The target is an integrase catalytic domain-containing protein from Trichonephila clavata.

Target sequence: MSKEILFVLNRKRGSVKAQLTRIKNFVNNLDEKDKIKLESKMDTLKSLRIKLSDIRNEYYKVMVKDSDLESLELEILDLEDDCEGIQVRIKNIISKIDLKNNDVTSCGNNFNNIKLPRFNGSYHDWFNFKEQFISLIGSKNSLTDSQKLYYLKSTLTGIAKDIITVDDSYTSLFECLKKKGLRTRN

Starting minibinder sequence: SDSPEIKAMKKKTIVELRIMIYDDKRTQKSIVKSGSDSREDREAYAEAQRDIDTNRAIIAMLQQ

In silico complex, binder last:
Amino acid sequence: MSKEILFVLNRKRGSVKAQLTRIKNFVNNLDEKDKIKLESKMDTLKSLRIKLSDIRNEYYKVMVKDSDLESLELEILDLEDDCEGIQVRIKNIISKIDLKNNDVTSCGNNFNNIKLPRFNGSYHDWFNFKEQFISLIGSKNSLTDSQKLYYLKSTLTGIAKDIITVDDSYTSLFECLKKKGLRTRN
Amino acid sequence: SDSPEIKAMKKKTIVELRIMIYDDKRTQKSIVKSGSDSREDREAYAEAQRDIDTNRAIIAMLQQ
Repeated sequence: MSKEILFVLNRKRGSVKAQLTRIKNFVNNLDEKDKIKLESKMDTLKSLRIKLSDIRNEYYKVMVKDSDLESLELEILDLEDDCEGIQVRIKNIISKIDLKNNDVTSCGNNFNNIKLPRFNGSYHDWFNFKEQFISLIGSKNSLTDSQKLYYLKSTLTGIAKDIITVDDSYTSLFECLKKKGLRTRN
Repeated sequence: SDSPEIKAMKKKTIVELRIMIYDDKRTQKSIVKSGSDSREDREAYAEAQRDIDTNRAIIAMLQQ
């Protein structure tokens, strides 16, 4: 009885791994990618993360042996981390496409039309937010620190917005976000 | 000596505790990935570890 359920769960996990590998290969082979295909892969990754959570919970219902469960937990945690990493890569590619479309008309820093990442203070999202913000804004030599500060403030939502002060510099606010460890517990 | 109702409640509780442990492990992994060594991040890591250790102990008691 429980062996039949485990067989099904193992196949579902294998299907998630296979889909993830295909998305990795899609992103690694950048020929003829477009924004619509990338957004479709983002939706697939969101669905895969939900499936992984459901698969994990079903394993908890049927498995007794802690040693077997621990190795499955580690694999599922790594797969979820891979999903998040690929999502960051795709977001960065989409943002570069959006920047290309806007740089030709950029008089006075037309970044207000670009979809910047948002950060609500969740620790799970800090790494992904940091990487994307630096790629889009932080690394741009054409932007002053005041302009970078303006964009950084515009990306903050929720409790992260409460950190903003009148005396902030770009560097001080960025370090404050990093140092204070703003996060939401699940 | 456990009734079927008690066994079902224990099983449900163990699943919930394992989910909490998984979430704490995700938090710890995110802290390590961030590269932060701030006091707040060290405290968050330690708090997650205390939750993991406590919930593992509760699971062990429920499985006796």

All structures here are computed rather than measured, so every effect on binding is a prediction.

## Ile19Arg

Each mutant is compared with the best design so far, the template, which at first is the starting binder. Ile19Arg replaces a residue of the binder's first helix that rests against target Asn57 and Tyr60. Computed against the template, the replacement is positive for binding, and the mutant becomes the template. Arg19 still lies against Tyr60 and adds a hydrogen bond to Asn57, which suggests a benefit from pairing a flexible hydrocarbon stem with a polar tip.

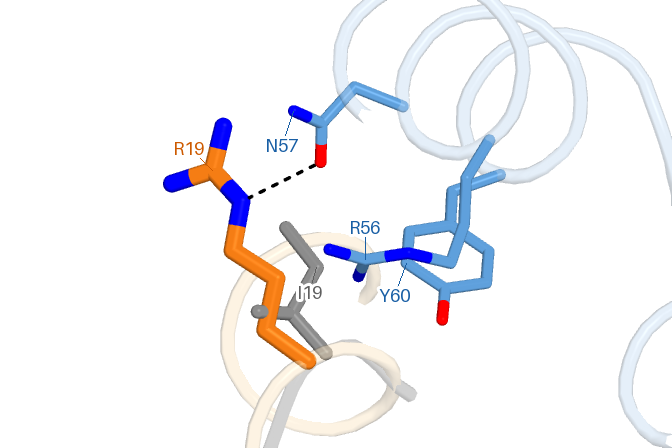
Ile19Arg beside target Arg56, Asn57 and Tyr60, with the old side chain in gray, the new one in orange and target residues in blue. Each close-up shows one of several predicted models, with close polar atoms joined by dashes; the text counts only contacts that most of the models share.

## Gln28Leu

Binder Gln28, in the first helix, has no lasting contact with the target. If Gln28Leu goes ahead, the template is expected to be roughly matched as a binder, so it is retained. Leucine likewise finds no partner, which probably explains the indifference.

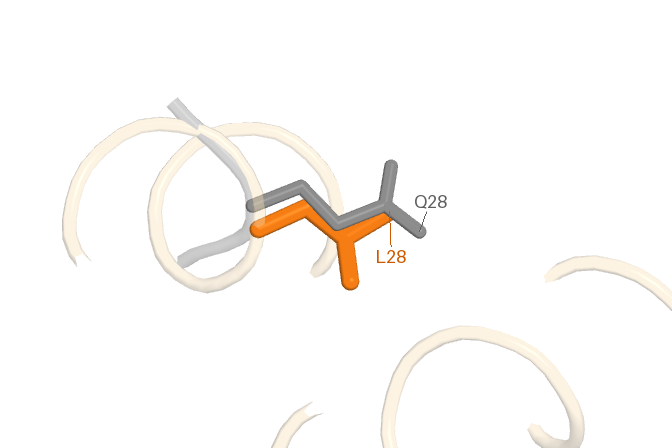
Gln28Leu, with no target residue near enough to draw.

## Arg26Asn

Arg26, in the binder's first helix, touches target Leu77, forms a salt bridge with Glu84 and hydrogen bonds with Tyr123 and His124, despite lying near the like-charged Arg49. In the Arg26Asn mutant, the predicted association is far weaker than in the template. Asparagine keeps only the Leu77 contact, and binder Tyr22 loses its hydrogen bond to target Glu80. A short, neutral side chain seems unable to serve this acidic patch.

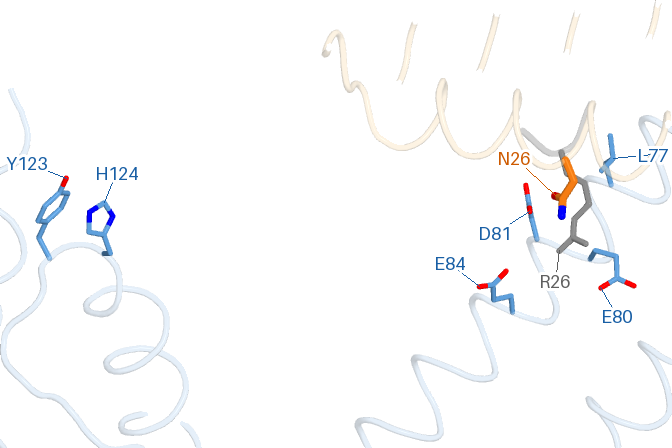
Arg26Asn with target Leu77, Glu80, Asp81, Glu84, Tyr123 and His124.

## Lys33Arg + Gln63Glu

Lys33 of the binder's first helix leans on target Phe127, while Gln63 of the second hydrogen bonds to the backbone of target Val64. The pair's computed effect on binding is strongly unfavorable. Arg33 gains salt bridges to target Asp81 and Glu84, but Glu63 gives up the backbone bond and sits near the target's negative Asp66. Binder Arg18 also loses its backbone hydrogen bonds to the target. Charge repulsion is a plausible cause, although neither replacement is tested alone.

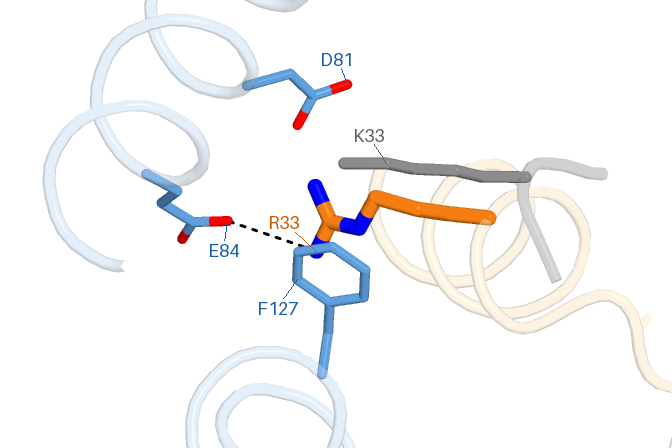
Lys33Arg with target Asp81, Glu84 and Phe127.

## Val15Met + Glu47Ile

Val15, in the binder's first helix, sits against target Tyr60 and Lys61, and Glu47, in the second, only grazes target Arg185. If both replacements are made, predicted binding is much poorer. Met15 keeps valine's partners, Ile47 has no stable contact, and one hydrogen bond to the target backbone is traded for another. These modest changes do not explain so large a loss.

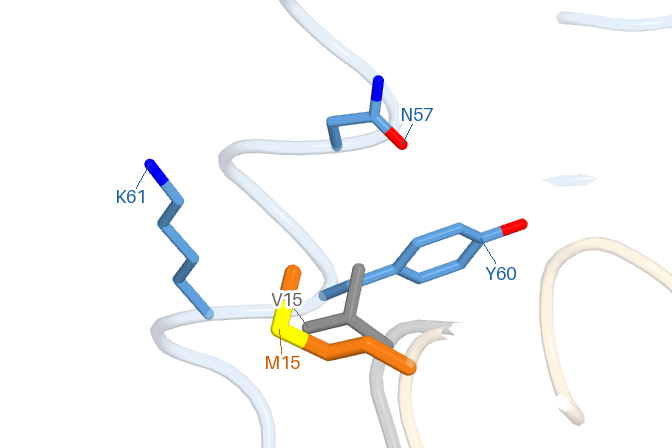
Val15Met with target Asn57, Tyr60 and Lys61.

## Ala48Glu

Ala48, in the binder's second helix, just brushes target Arg185. Swap in glutamate and the mutant is predicted to bind much like the template, which stays. Glu48 does form a salt bridge with Arg185, but an ion pair at the target's very end may gain little over the same charges in water.

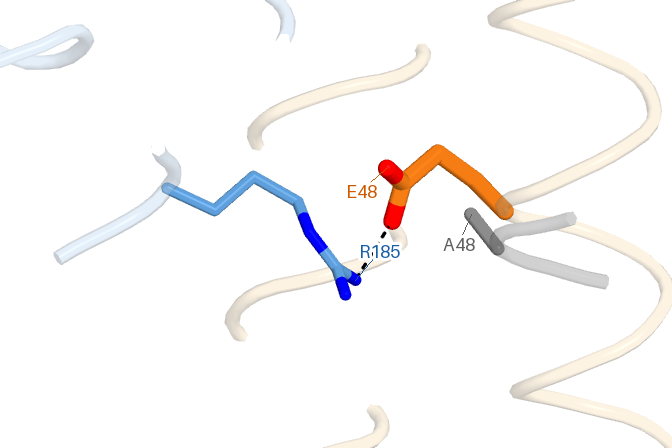
Ala48Glu with target Arg185.

## Lys29Tyr

Lys29, in the binder's first helix, contacts target Leu77 and forms salt bridges with Asp78 and Asp81. Modeled against the template, Lys29Tyr is positive for binding and is carried forward alongside Arg19. The binder shifts, and Tyr29 lies across target Leu74, Leu77, Asp78 and Asp81, with a hydrogen bond to Asp78. The ring probably covers the leucines better than lysine can, while its hydroxyl still offers the acid a partner.

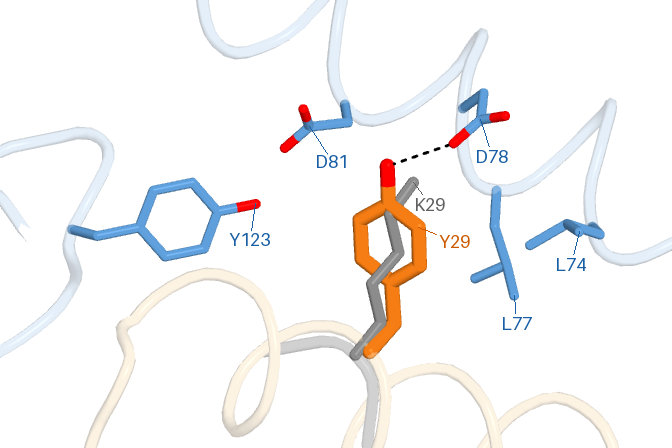
Lys29Tyr with target Leu74, Leu77, Asp78, Asp81 and Tyr123, the old binder superposed on the new pose.

## Arg19Met + Arg26Met

Binder Arg19 engages target Asn57 and Tyr60. Binder Arg26 now touches target Leu77 and pairs with Glu80, close to the target's positive Arg56. If this double replacement goes ahead, the template is predicted to remain by far the better binder. The methionines make only packing contacts, Met19 with Asn57 and Tyr60 and Met26 with Glu80, and in the altered pose binder Tyr22 leaves target Glu73 and Ile76. Losing the charge at 26 would fit the asparagine result, but position 19 may contribute.

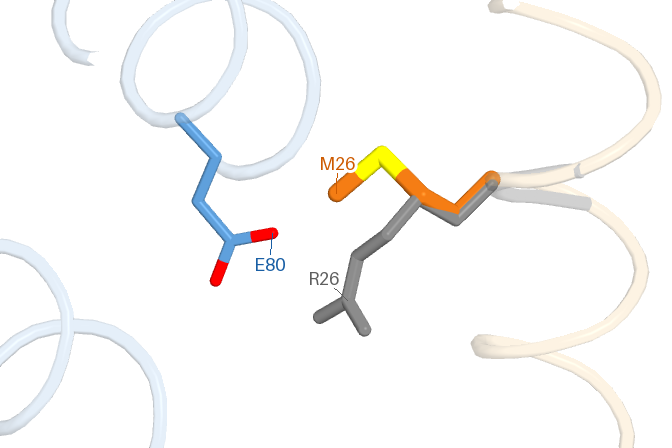
Arg26Met with target Glu80, the old binder overlaid on the new pose.

## Arg19Ile + Tyr22Phe

Binder Arg19 hydrogen bonds to target Asn57 and rests on Tyr60. One turn along, Tyr22 nestles among target Arg56, Glu73, Ile76, Leu77 and Glu80, hydrogen bonding to the last. In this mutant the modeled association is stronger than in the template, and both replacements are adopted. Ile19 and Phe22 keep those neighbors without the hydrogen bonds, while binder Lys11 regains a bond to the backbone of target Lys61. Since arginine earlier outperformed isoleucine, a ring without a hydroxyl may suit this partly hydrophobic site, though the two replacements could depend on each other.

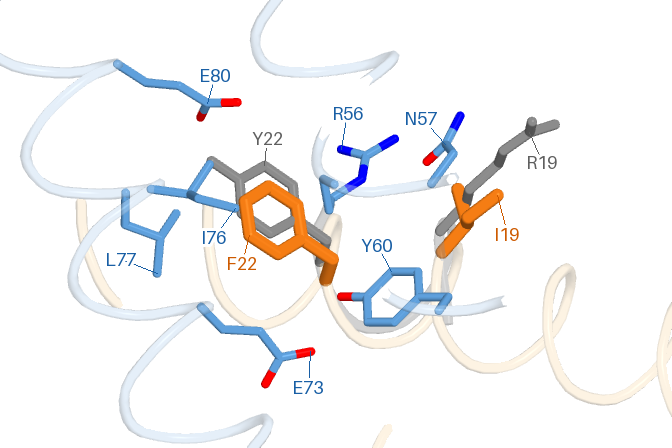
Arg19Ile + Tyr22Phe with target Arg56, Asn57, Tyr60, Glu73, Ile76, Leu77 and Glu80.

## Phe22Val + Arg56Lys

Binder Phe22 occupies the site around target Ile76 and Leu77, and the binder's own Arg56, in the second helix, forms a salt bridge with target Glu70. The predicted effect of replacing both is severely unfavorable. The mutant cannot be placed reliably on the target, so its contacts are unknown. Lysine preserves the charge whereas valine removes much of the ring's bulk, making position 22 the likelier cause.

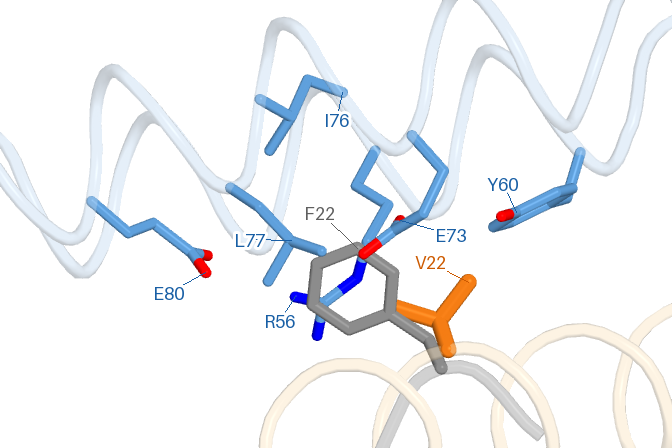
Phe22Val with target Arg56, Tyr60, Glu73, Ile76, Leu77 and Glu80.

## Arg18Phe + Phe22Gly

Arg18, in the binder's first helix, lies along target Tyr60 and Leu69 and pairs with Asp66, while Phe22 covers target Ile76 and Leu77. If these replacements are made, binding is expected to be far poorer. Again no trustworthy pose emerges. Phenylalanine cannot form a salt bridge, and glycine both removes the ring and tends to destabilize helices, so either could be responsible.

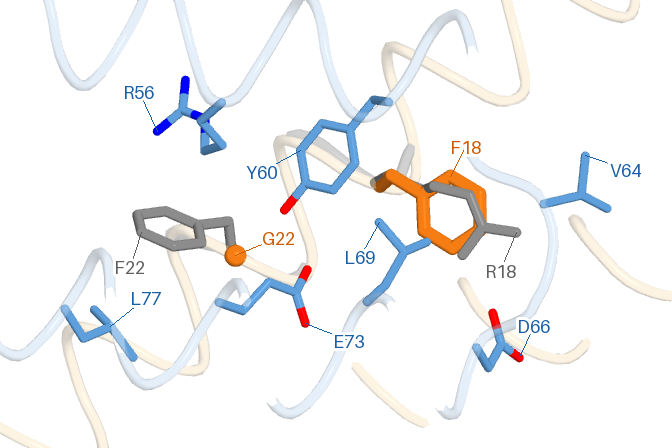
Arg18Phe + Phe22Gly, superposed on the template's pose, with target Arg56, Tyr60, Val64, Asp66, Leu69, Glu73 and Leu77.

## Arg56His

Binder Arg56 reaches from the second helix to pair with target Glu70. Swap in histidine and the mutant ends up with about the same predicted binding as the template, which is kept. The pose moves, and His56 only skims target Asp66. The salt bridge thus appears dispensable, supporting the suspicion that Phe22Val caused the earlier loss.

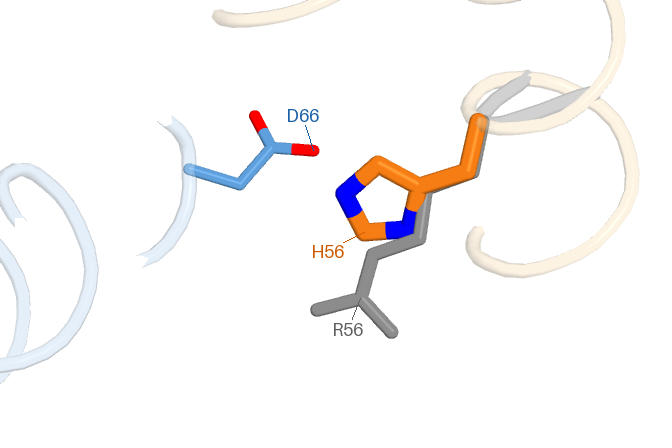
Binder Arg56His with target Asp66, the old binder overlaid on the new pose.

## Asp37Glu

Asp37 lies in the loop between the binder's helices, with no persistent target contact. Computed against the template, Asp37Glu is essentially flat for binding and is not adopted. Glutamate keeps the charge and also stays clear of the target, so the interface presumably has little to respond to.

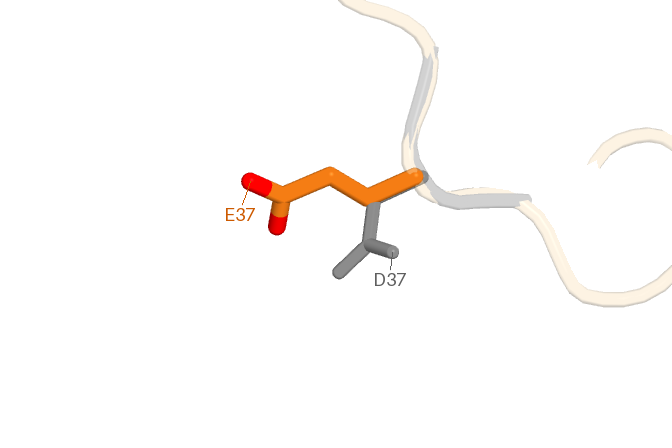
Asp37Glu, with the old binder superposed on the new pose and no target residue within drawing range.

## Arg26Tyr

Binder Arg26 touches target Leu77 and forms its salt bridge with Glu80. If Arg26Tyr goes ahead, the template is expected to be much the better binder. Tyr26 contacts both residues but cannot pair charges, and as the pose shifts, binder Phe22 parts from target Glu80 and binder Tyr29 from target Leu74. Together with asparagine and methionine, this suggests that position 26 needs positive charge as well as reach.

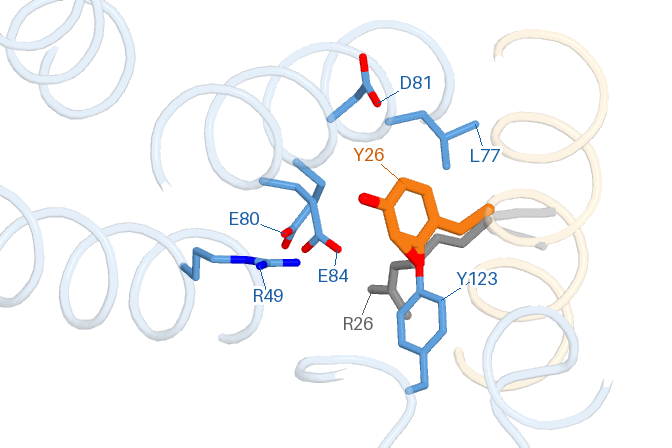
Arg26Tyr with target Arg49, Leu77, Glu80, Asp81, Glu84 and Tyr123, the old binder overlaid on the new pose.

## Ile19Phe

Binder Ile19 rests against target Asn57 and Tyr60. In the Ile19Phe mutant, the computed association is weaker than in the template. The ring adds a contact with target Arg56, but binder Lys11 loses its hydrogen bond to the backbone of target Lys61. A broad, rigid ring may fit less easily here than compact isoleucine or flexible arginine.

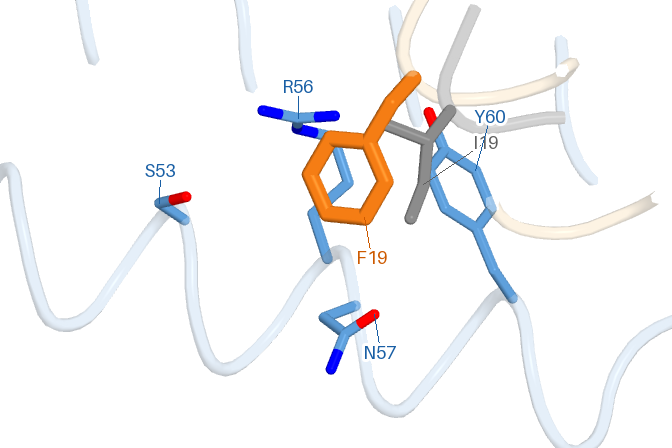
Ile19Phe with target Ser53, Arg56, Asn57 and Tyr60.

## Ile19Tyr + Phe22Tyr

Binder Ile19 meets target Asn57 and Tyr60, and Phe22 sits between target Arg56 and the helix bearing Ile76 and Leu77. The modeled effect of placing tyrosine at both positions is unfavorable. Tyr19 hydrogen bonds to target Asn57 and Tyr22 to target Glu80, yet binder Val15 loses contact with target Lys61. The new bonds may not repay the cost of fitting a ring at 19 or of taking the hydroxyls out of water.

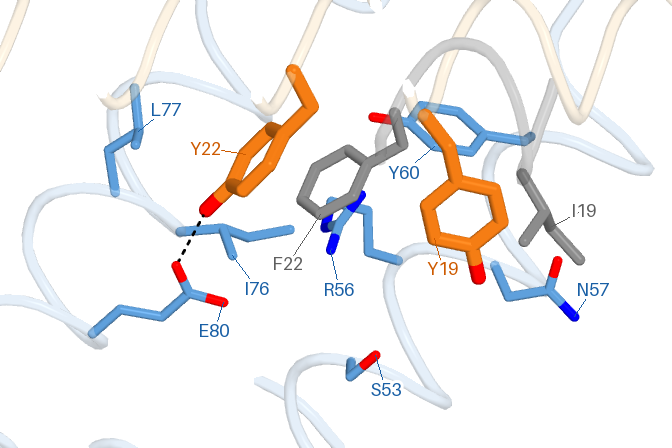
Ile19Tyr + Phe22Tyr with target Ser53, Arg56, Asn57, Tyr60, Ile76, Leu77 and Glu80.

## Tyr29Arg + Asn55Phe

Binder Tyr29 spans target Leu74, Leu77, Asp78 and Asp81, whereas Asn55, in the second helix, has no regular partner on the target. If both replacements are made, predicted binding is poorer. Arg29 restores salt bridges to Asp78 and Asp81 but no longer touches Leu74, and Phe55 makes no lasting contact. This agrees with the earlier preference for tyrosine over lysine, though an effect of Phe55 cannot be excluded.

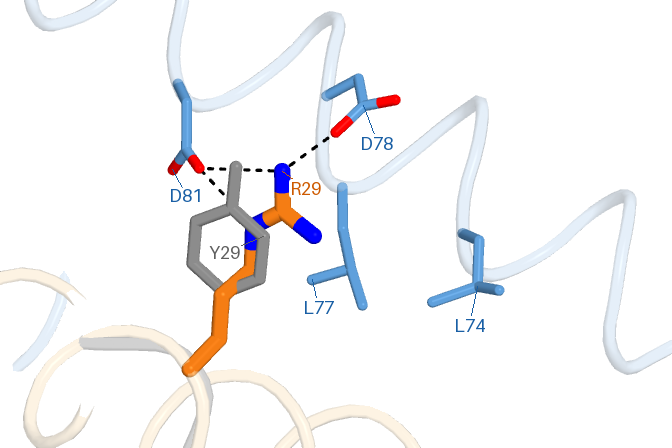
Tyr29Arg with target Leu74, Leu77, Asp78 and Asp81, the old binder superposed on the new pose.

## What the predictions favor

The best design carries Tyr22Phe + Lys29Tyr, with position 19 back at isoleucine. It is predicted to bind far better than the starting design, through a confidently modeled interface.

Its sequence is: SDSPEIKAMKKKTIVELRIMIFDDKRTQYSIVKSGSDSREDREAYAEAQRDIDTNRAIIAMLQQ

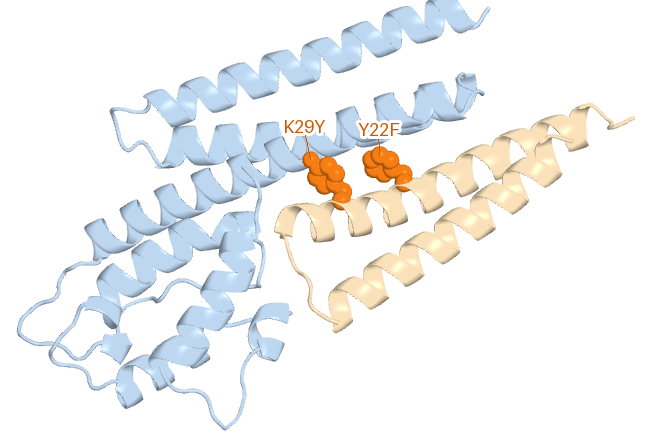
The final complex, with the target in pale blue, the binder in pale orange and side chains that differ from the start as orange spheres.

The binder's first helix carries most of the interface. The predictions favor phenylalanine at 22, over target Ile76 and Leu77, arginine at 26, paired with target Glu80, and tyrosine at 29, covering target Leu74 and Leu77 while hydrogen bonding to Asp78. Near target Tyr60, position 19 accepts isoleucine or, at least alongside Tyr22, arginine. Binder Val15 and Arg18 flank the same target residue and seem worth keeping, although each is replaced only in combination. Binder Lys11 and Lys25 add polar links to target Lys61 and Glu73, but are untested.

The predictions disfavor neutral residues at binder position 26 and aromatic rings at 19 and, less certainly, small residues at 22 and an acid at 63 near target Asp66. The single replacements tried at 28, 37, 48 and 56 change little. Extra hydrogen bonds and salt bridges do not reliably help, and this target appears to prefer well-fitted rings over its hydrophobic patch, with a positive charge kept between them.